Target, a DUF3168 domain-containing protein from Clostridium: MDIIELVAESLEPLNLDVIYGWYDKNLNDTHITYLEFDNSEGEFANDEATTEEHYITVDLWTKDSSEVTILKKEIKRLLKLGGFFYQDGADQTEPQTDGSILFHITTRWLYEENL

Starting nanobody (VHH): QVQLVESGGGLVQPGGSLRLSCAASGFTFSRYPMTWVRQAPGKGPEWIAVIWIFGSFRRTDSTKGRFTISRDNAKNTLYLQMTSLKPEDTALYYCAKVEYGGGIGDYDYRGPGTQVTVSS

The two are predicted to dock like this:
């Protein structure tokens, strides 16, 4: 199964837009973006790789501060069930010209694909 | 309610093979990681392997290469294929449903287990 499909399927229960790529300014609703930013071979047997490691960023974008903690926890829960290993994260804010605040929650993950 | 029922254990000679099965009901099997754990007499539980919902897995080093975890989500069944069995593999083997948000070795429900005895 393609890593792009795995992220989308893991997060399907949230019923949010989950988009491969980066923040979409034309989506004013809460949404999730994801990208694979690195990929390498992990374990070896007989000089051949037995795993492939995928490094993924999964980002939550919302203007609703009440959603941040809940959605961050649910994203982590669902990705862990899918076999993604949490690495780290960052919470950021960006004031908008209309006075609202855009919350940008970054989480970074490792997925080990058995070959 | 969650039910896990293991089968396929028994008496086998060293070097032999067994396939353990774990029939699951009372939850959406395809949405939870599953694990095999064993417990030898007088010892604590030993984690063997975990399989996540899309089929990725990890195995403990002591049985790596001899034991393979798999799942059939259509049949709600977890498997452990055991080969090259040794007397030290003698234990009660049970499957477990991994707790949501937990790591390797964390589980919230286990079955009663199936006995595996490796004896010459």
């Amino acid at each position: 199964m393609d890593i792009i499909e795995l992220v989308a399927e893991s997060l399907e229960p949230l019923n949010l837009d989950v988009i491969y790529g980066w923040y979409d300014k034309n989506l004013n609703d809460t949404h999730i973006t994801y990208l694979e930013f690195d990929n390498s071979e992990g374990e070896f047997a007989n000089d051949e790789a037995t795993t492939e490691e995928h490094y993924i960023t999964v980002d939550l974008w919302t203007k609703d501060s009440s959603e941040v903690t809940i959605l961050k926890k649910e994203i982590k829960r669902l990705l862990k069930l899918g076999g993604f290993f949490y690495q780290d994260g960052a919470d950021q804010t960006e004031p908008q010209t209309d006075g609202s605040i855009l919350f940008h929650i970054t989480t970074r993950w490792l997925y080990e694909e058995n070959l | 309610q969650v039910q896990l029922v293991e089968s396929g254990g028994g008496l086998v000679q060293p070097g032999g093979s067994l396939r353990l099965s774990c029939a699951a009901s009372g939850f959406t099997f395809s949405r939870y990681p599953m694990t095999w754990v064993r417990q030898a007499p007088g010892k604590g539980p030993e984690w063997i392997a975990v399989i996540w919902i899309f089929g990725s897995f990890r195995r403990t080093d002591s049985t790596k290469g001899r034991f393979t975890i798999s799942r059939d989500n259509a049949k709600n069944t977890l498997y452990l294929q055991m080969t090259s069995l040794k007397p030290e593999d003698t234990a009660l083997y049970y499957c477990a449903k991994v707790e949501y948000g937990g790591g390797i070795g964390d589980y919230d429900y286990r079955g009663p287990g199936t006995q595996v005895t490796v004896s010459s």

Numbering runs sequentially along each chain, not by an antibody scheme. The target site combines helical residues (Leu6, Glu9, Ser10, Arg77 and Lys80 to Gly82), loop residue Gly83 and strand residues (Phe85, Tyr111, Glu112, Asn114). The starting nanobody meets it mainly through CDR2. Every verdict on binding here comes from a prediction, and the structures too are computed, not measured. Each round edits the incumbent, meaning the best nanobody so far.

## Round 1: positions 56, 58 and 100

The edits are Ser56 to Asn, Arg58 to Leu and Tyr100 to Asp. Ser56 only grazes the target, Arg58 lies against target Phe85 and salt-bridges Glu112, and Tyr100 rests on target Arg77.

The set is predicted to be advantageous and is carried forward. Asn56 hydrogen-bonds to the target's Gly82 backbone and touches Tyr111, Leu58 covers target Phe85 and Glu112, and Asp100 adds a salt bridge to Arg77. The new polar pairings plausibly outweigh the lost bridge, though no edit is isolated.

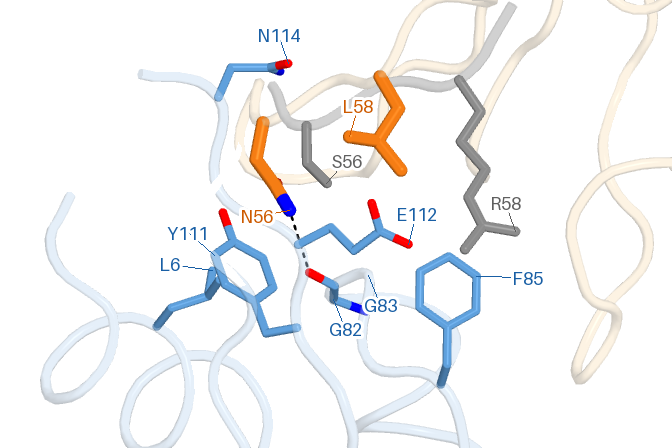
Ser56 to Asn and Arg58 to Leu (old side chains gray, new orange), with target residues including Gly82, Phe85, Tyr111 and Glu112 in blue. Each close-up shows one of several predicted models, with close polar atoms joined by dashes; a bond that most other predictions lack is treated as absent in the text.

## Round 2: position 54

Phe54 to Val alters a residue nestled against target Leu6, Glu9, Ser10 and Gly82. The variant scores far below the incumbent and cannot be placed reliably on the target. Valine is probably too short to span that patch.

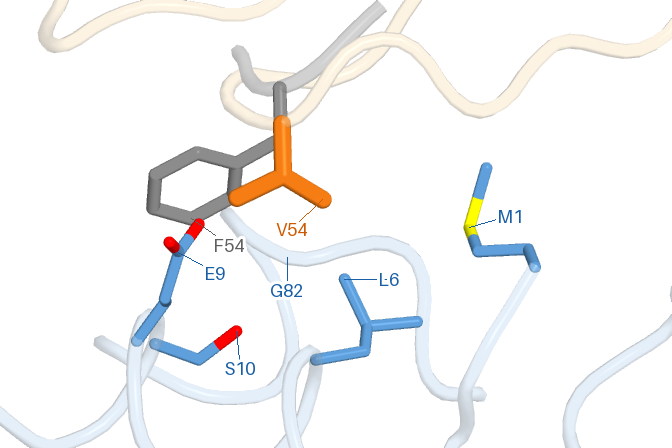
Phe54 to Val beside target Leu6, Glu9, Ser10 and Gly82.

## Round 3: position 59

Arg59 to Ile changes a CDR2 residue with no lasting target contact. The result is a better predicted binder and becomes the incumbent. Ile59 also stays clear of the target, so contacts do not explain the gain.

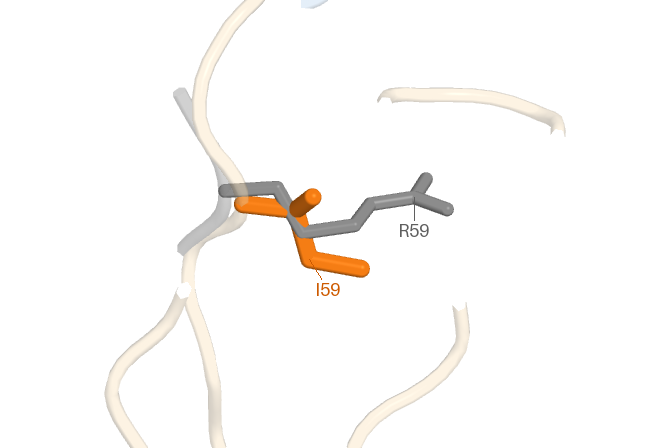
Arg59 to Ile, with no target residue near enough to draw.

## Round 4: position 100

Asp100 to Gly removes the side chain that touches and salt-bridges target Arg77. This is predicted to be damaging. Gly100 merely brushes target Leu81, which suggests that the charge pair is useful, although a more flexible loop may also cost something.

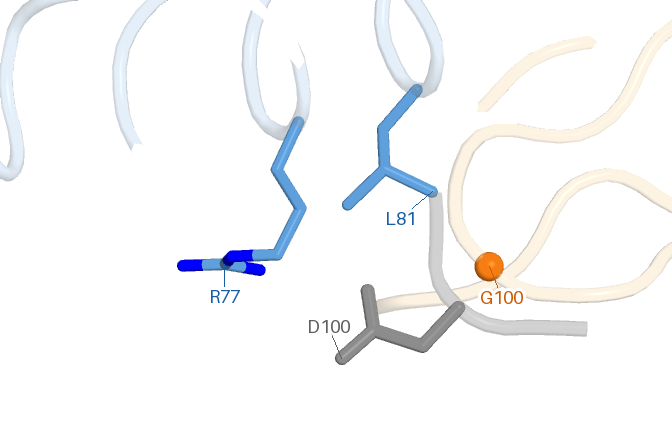
Asp100 to Gly with target Arg77 and Leu81.

## Round 5: positions 31, 100 and 102

Arg31 to Gln, Asp100 to Phe and Gly102 to Ala come together. Asp100 pairs with target Arg77, while Arg31 and Gly102 skim target Leu81 and Lys80, respectively.

This is a much poorer predicted binder. Phe100 settles on Leu81 instead, and the binder's Ile53 and Gly101 lose backbone hydrogen bonds to the target. A nonpolar contact seems not to replace these polar ones, but the other edits may share the blame.

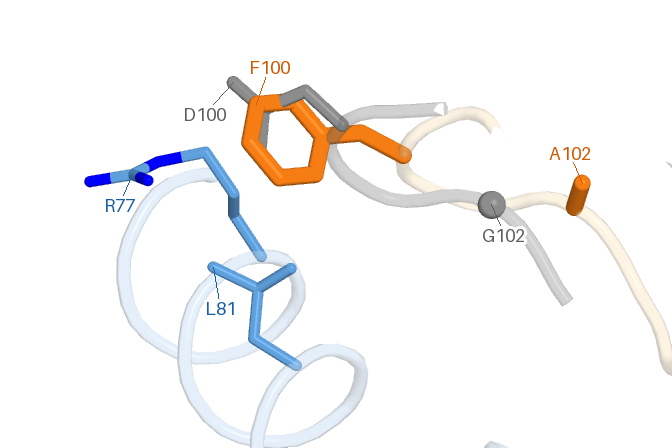
Asp100 to Phe and Gly102 to Ala near target Arg77 and Leu81.

## Round 6: position 101

Gly101 to Trp adds bulk where the binder's backbone hydrogen-bonds to target Lys80. The edit is predicted to be tolerated, scoring about level, and is not kept. Trp101 reaches target Phe85 while binder Asp100 leaves target Arg77, so gain and loss may cancel.

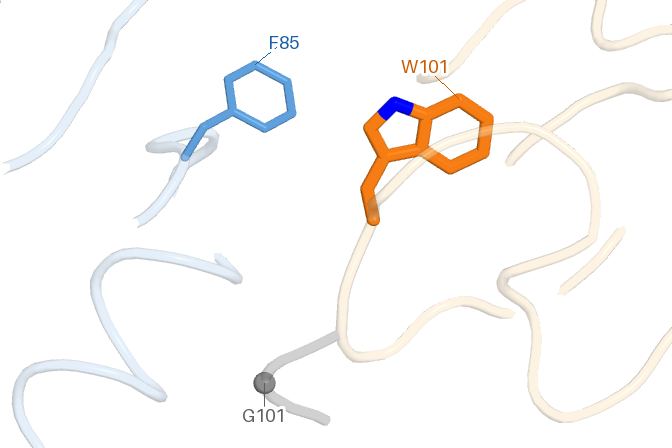
Gly101 to Trp by target Phe85, with the old binder laid onto the new pose.

## Round 7: position 103

Gly103 to Asp puts a charge at a CDR3 position with no regular target partner. The variant scores above the incumbent and replaces it. Asp103 forms a salt bridge with target Lys80, the likely source of the gain. Two basic residues, one helical turn apart, now each face a binder carboxylate.

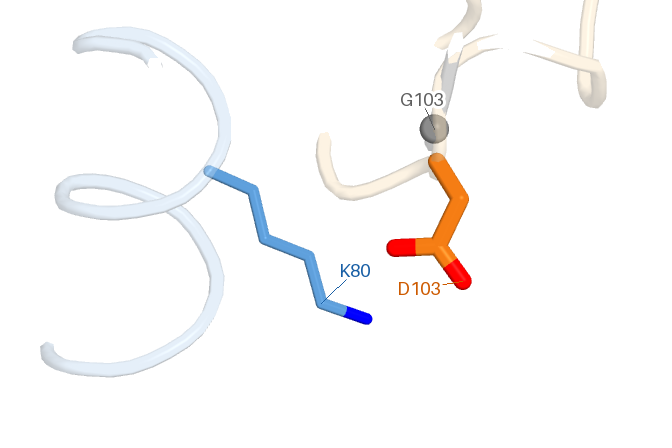
Gly103 to Asp with target Lys80.

## Round 8: position 31

Arg31 to Ser shortens a CDR1 residue that just reaches target Leu81. The prediction is essentially unchanged, and Arg31 stays. Serine makes the same faint contact, suggesting a peripheral position.

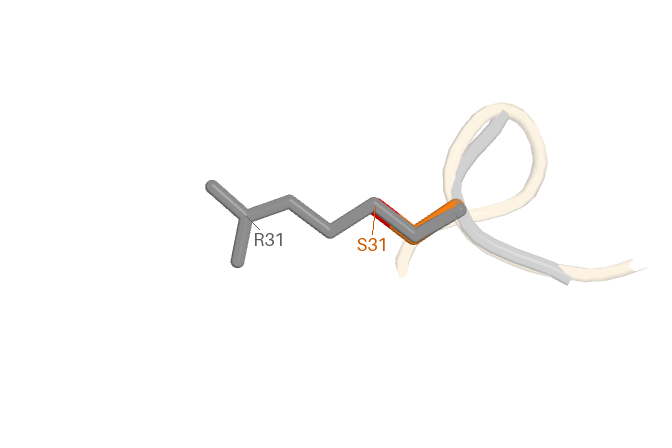
Arg31 to Ser, with no target residue in drawing range.

## Round 9: positions 52 and 103

Trp52 to Phe is paired with Asp103 to Gly. Trp52 lies across target Gly82, Gly83 and Phe85, and Asp103 bridges to target Lys80.

The pair is predicted to be damaging. Phe52 retains the glycines but misses Phe85, the salt bridge disappears, and binder Leu58 slips off target Glu112. Undoing round 7 could account for the drop, so the smaller ring's share is uncertain.

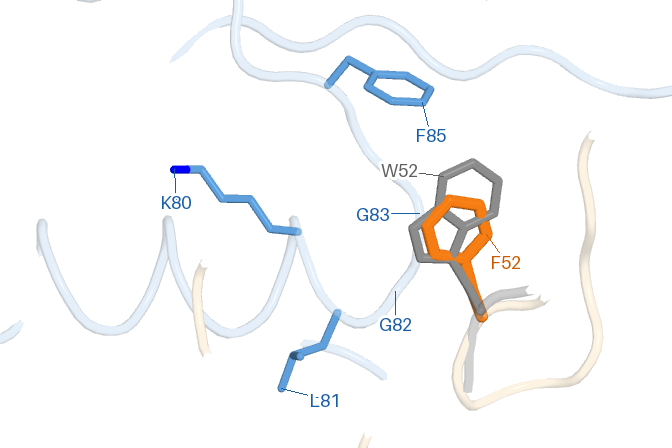
Trp52 to Phe against target Gly82, Gly83 and Phe85.

## Round 10: positions 57 and 105

The edits are Phe57 to Thr and Gly105 to Asp. Phe57 hydrogen-bonds through its backbone to target Asn114, and Gly105 has no consistent partner.

Together they give a better predicted binder, and both are kept. Thr57 preserves the backbone bond and Asp105 remains off the interface. Elsewhere, binder Lys64 settles against target Thr50, and binder Gly101 loses its bond to Lys80. These shifts do not clearly explain the improvement.

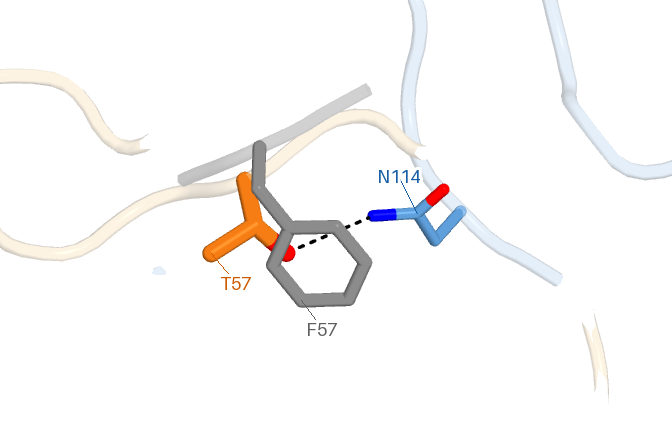
Phe57 to Thr next to target Asn114.

## Round 11: positions 52 and 57

Trp52 to Tyr changes the ring over target Gly82, Gly83 and Phe85, while Thr57 to Phe restores the original residue beside target Asn114.

The variant scores below the incumbent. Phe57 keeps the backbone bond, but Tyr52 misses Phe85, as Phe52 does, and binder Ile53 loses its backbone bond to target Leu81. A single ring may cover too little surface, although the reversion at 57 could contribute.

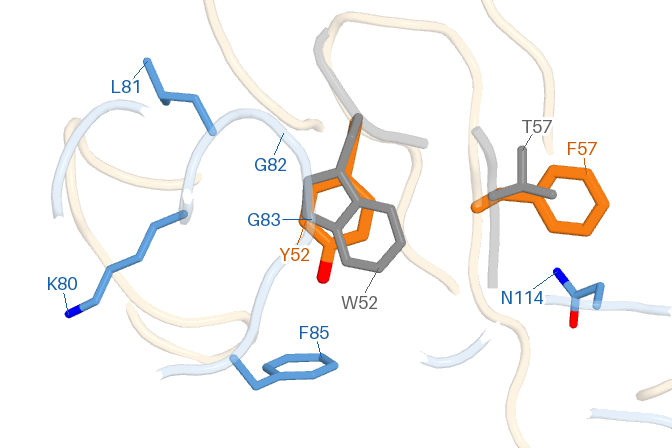
Trp52 to Tyr and Thr57 to Phe with target Gly82, Gly83, Phe85 and Asn114.

## Round 12: positions 52, 59 and 101

This round combines Trp52 to Leu, Ile59 to Ser and Gly101 to Gln. Trp52 covers the target's two glycines and Phe85, Ile59 makes no stable contact, and Gly101 grazes target Arg77, Lys80 and Leu81.

The combination is predicted to be severely damaging, and no trustworthy complex emerges. Losing the flat indole is a reasonable suspect, since glycines expose backbone that suits a broad ring, but the edits cannot be separated.

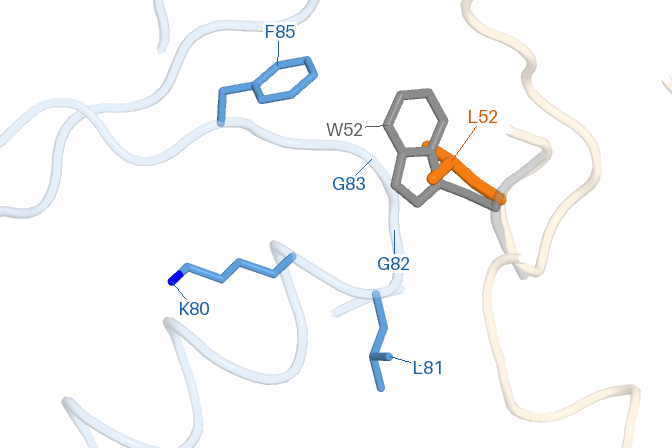
Trp52 to Leu, laid onto the earlier pose, by target Gly82, Gly83 and Phe85.

## Round 13: positions 57, 100 and 101

Thr57 to Gln, Asp100 to Glu and Gly101 to Lys alter, in turn, the backbone partner of target Asn114, the salt-bridge partner of Arg77, and a glycine skimming Arg77's helix.

The design falls far below the incumbent. Gln57 holds its bond, but Glu100 makes no salt bridge despite keeping the charge, and Lys101 only brushes target Lys80. Side-chain length may matter at 100, and an added lysine probably sits badly near a basic surface.

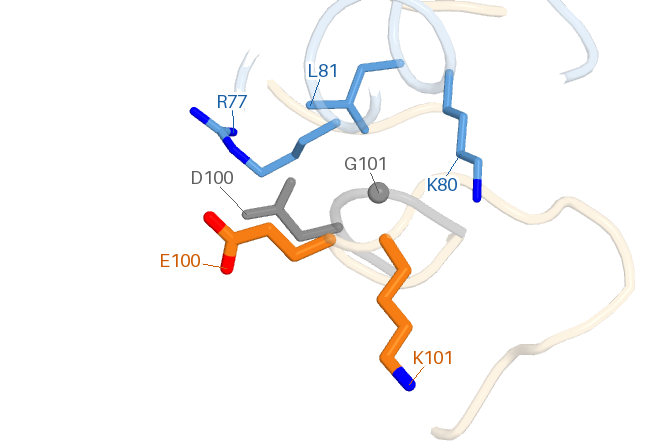
Asp100 to Glu and Gly101 to Lys with target Arg77, Lys80 and Leu81.

## Round 14: position 56

Asn56 to Tyr replaces a residue now hydrogen-bonded to both the target's Gly82 backbone and Tyr111. This single edit yields a far poorer predicted binder, with no dependable placement. The ring probably cannot fit where the compact amide makes its bonds.

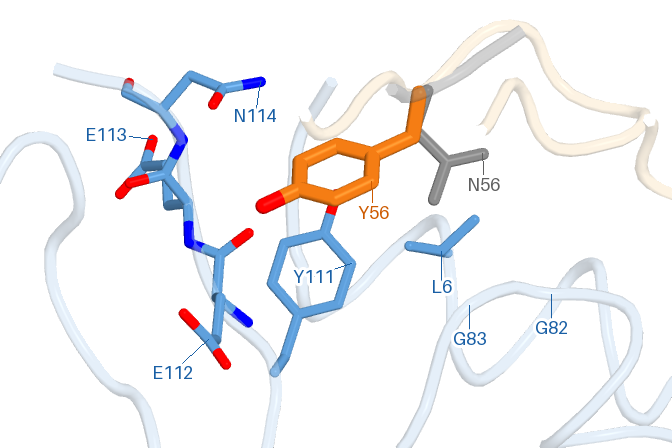
Asn56 to Tyr, laid onto the earlier pose, among target Gly82, Gly83, Tyr111 and Asn114.

## Round 15: positions 101 and 102

Gly101 to Ala and Gly102 to Lys give side chains to two residues lightly touching the target around Lys80. The predicted damage is large. Lys102 lands on target Phe85, binder Ile104 loses its contact there, and binder Asp103 no longer bridges to Lys80. The glycines may permit a loop shape that positions these neighbours.

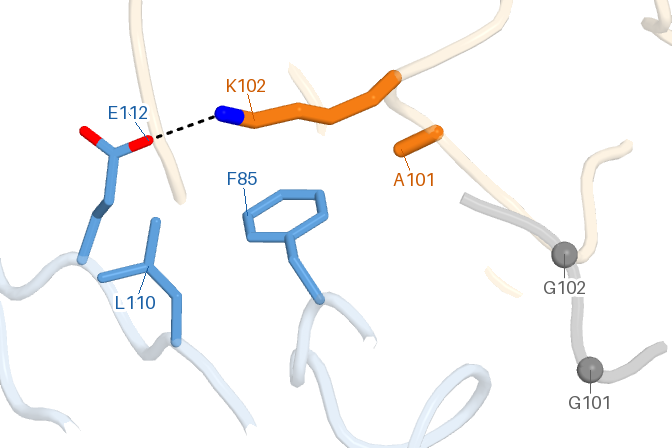
Gly101 to Ala and Gly102 to Lys near target Phe85, Leu110 and Glu112, with the old binder laid onto the new pose.

## Round 16: positions 54 and 100

Phe54 to Lys and Asp100 to Trp change the ring on the target's Leu6 patch and the acid paired with its Arg77. The variant scores far lower, without a credible bound arrangement. That fits rounds 2 and 4, where replacing either residue alone hurts.

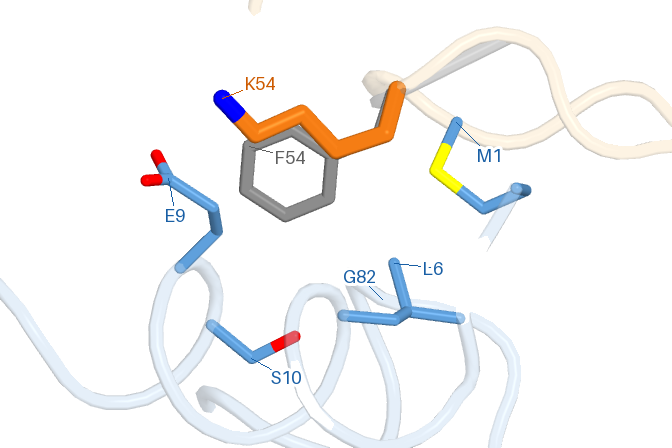
Phe54 to Lys, laid onto the earlier pose, by target Leu6, Glu9, Ser10 and Gly82.

## Round 17: positions 56, 59 and 104

The edits are Asn56 to Phe, Ile59 to Tyr and Ile104 to Tyr. Asn56 bonds to target Gly82 and Tyr111, Ile59 lies off the interface, and Ile104 leans on target Phe85.

The result is a much poorer predicted binder whose position on the target is unresolved. By analogy with round 14, the ring at 56 could be enough to explain this.

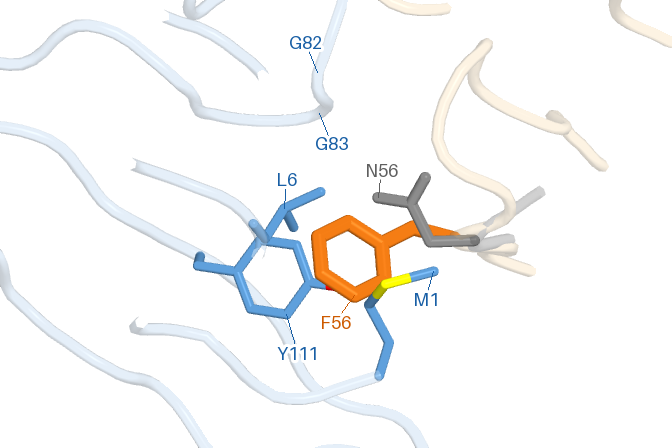
Asn56 to Phe, laid onto the earlier pose, near target Gly82, Gly83 and Tyr111.

## Round 18: positions 53, 57 and 101

Ile53 to Val joins Thr57 to Asn and Gly101 to Trp. Ile53 touches target Leu81 and shares a backbone hydrogen bond with it, Thr57 bonds to target Asn114, and Gly101 skims the basic helix.

The trio scores far below the incumbent. Asn57 keeps its bond, while Val53 retains only the packing. Trp101 now lies on target Lys73 and Arg77, and both CDR3 salt bridges vanish. Since Trp101 is tolerated in round 6, the harm probably depends on context, such as the newer Asp103 or the accompanying edits.

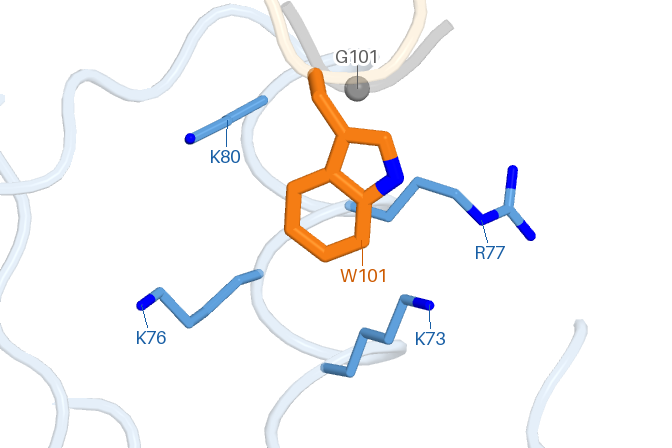
Gly101 to Trp with target Lys73, Lys76, Arg77 and Lys80.

## The resulting design

The best design comes from round 10 and scores far above the start. It carries Ser56 to Asn, Phe57 to Thr, Arg58 to Leu, Arg59 to Ile, Tyr100 to Asp, Gly103 to Asp and Gly105 to Asp, and its interface is predicted with confidence.

Its sequence: QVQLVESGGGLVQPGGSLRLSCAASGFTFSRYPMTWVRQAPGKGPEWIAVIWIFGNTLITDSTKGRFTISRDNAKNTLYLQMTSLKPEDTALYYCAKVEDGGDIDDYDYRGPGTQVTVSS

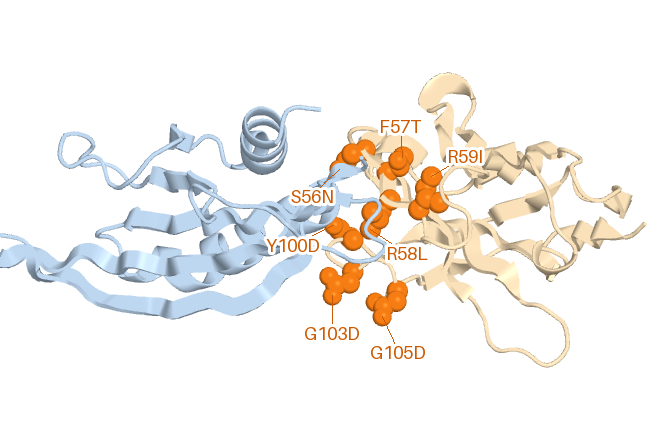
The final complex, target pale blue and binder pale orange, with side chains that differ from the start as orange spheres.

## What this target wants

The predictions favor a CDR2 with two broad rings and a small polar residue: Phe54 on the target's Leu6 patch, Trp52 across target Gly82, Gly83 and Phe85, and Asn56 bonding to target Gly82 and Tyr111. Single edits support Phe54 and Asn56, whereas the case for Trp52 rests on combined ones. Around them, binder Pro33 and Ile53 meet target Leu81, and binder Leu58 and Ile104 meet target Phe85. Position 57 makes its contact through the backbone.

In CDR3, the predictions favor aspartates at 100 and 103, facing target Arg77 and Lys80, with the two glycines between them left in place. They argue against shrinking Phe54 or Trp52, putting a ring at 56, or adding loop side chains that pull the aspartates away from their partners.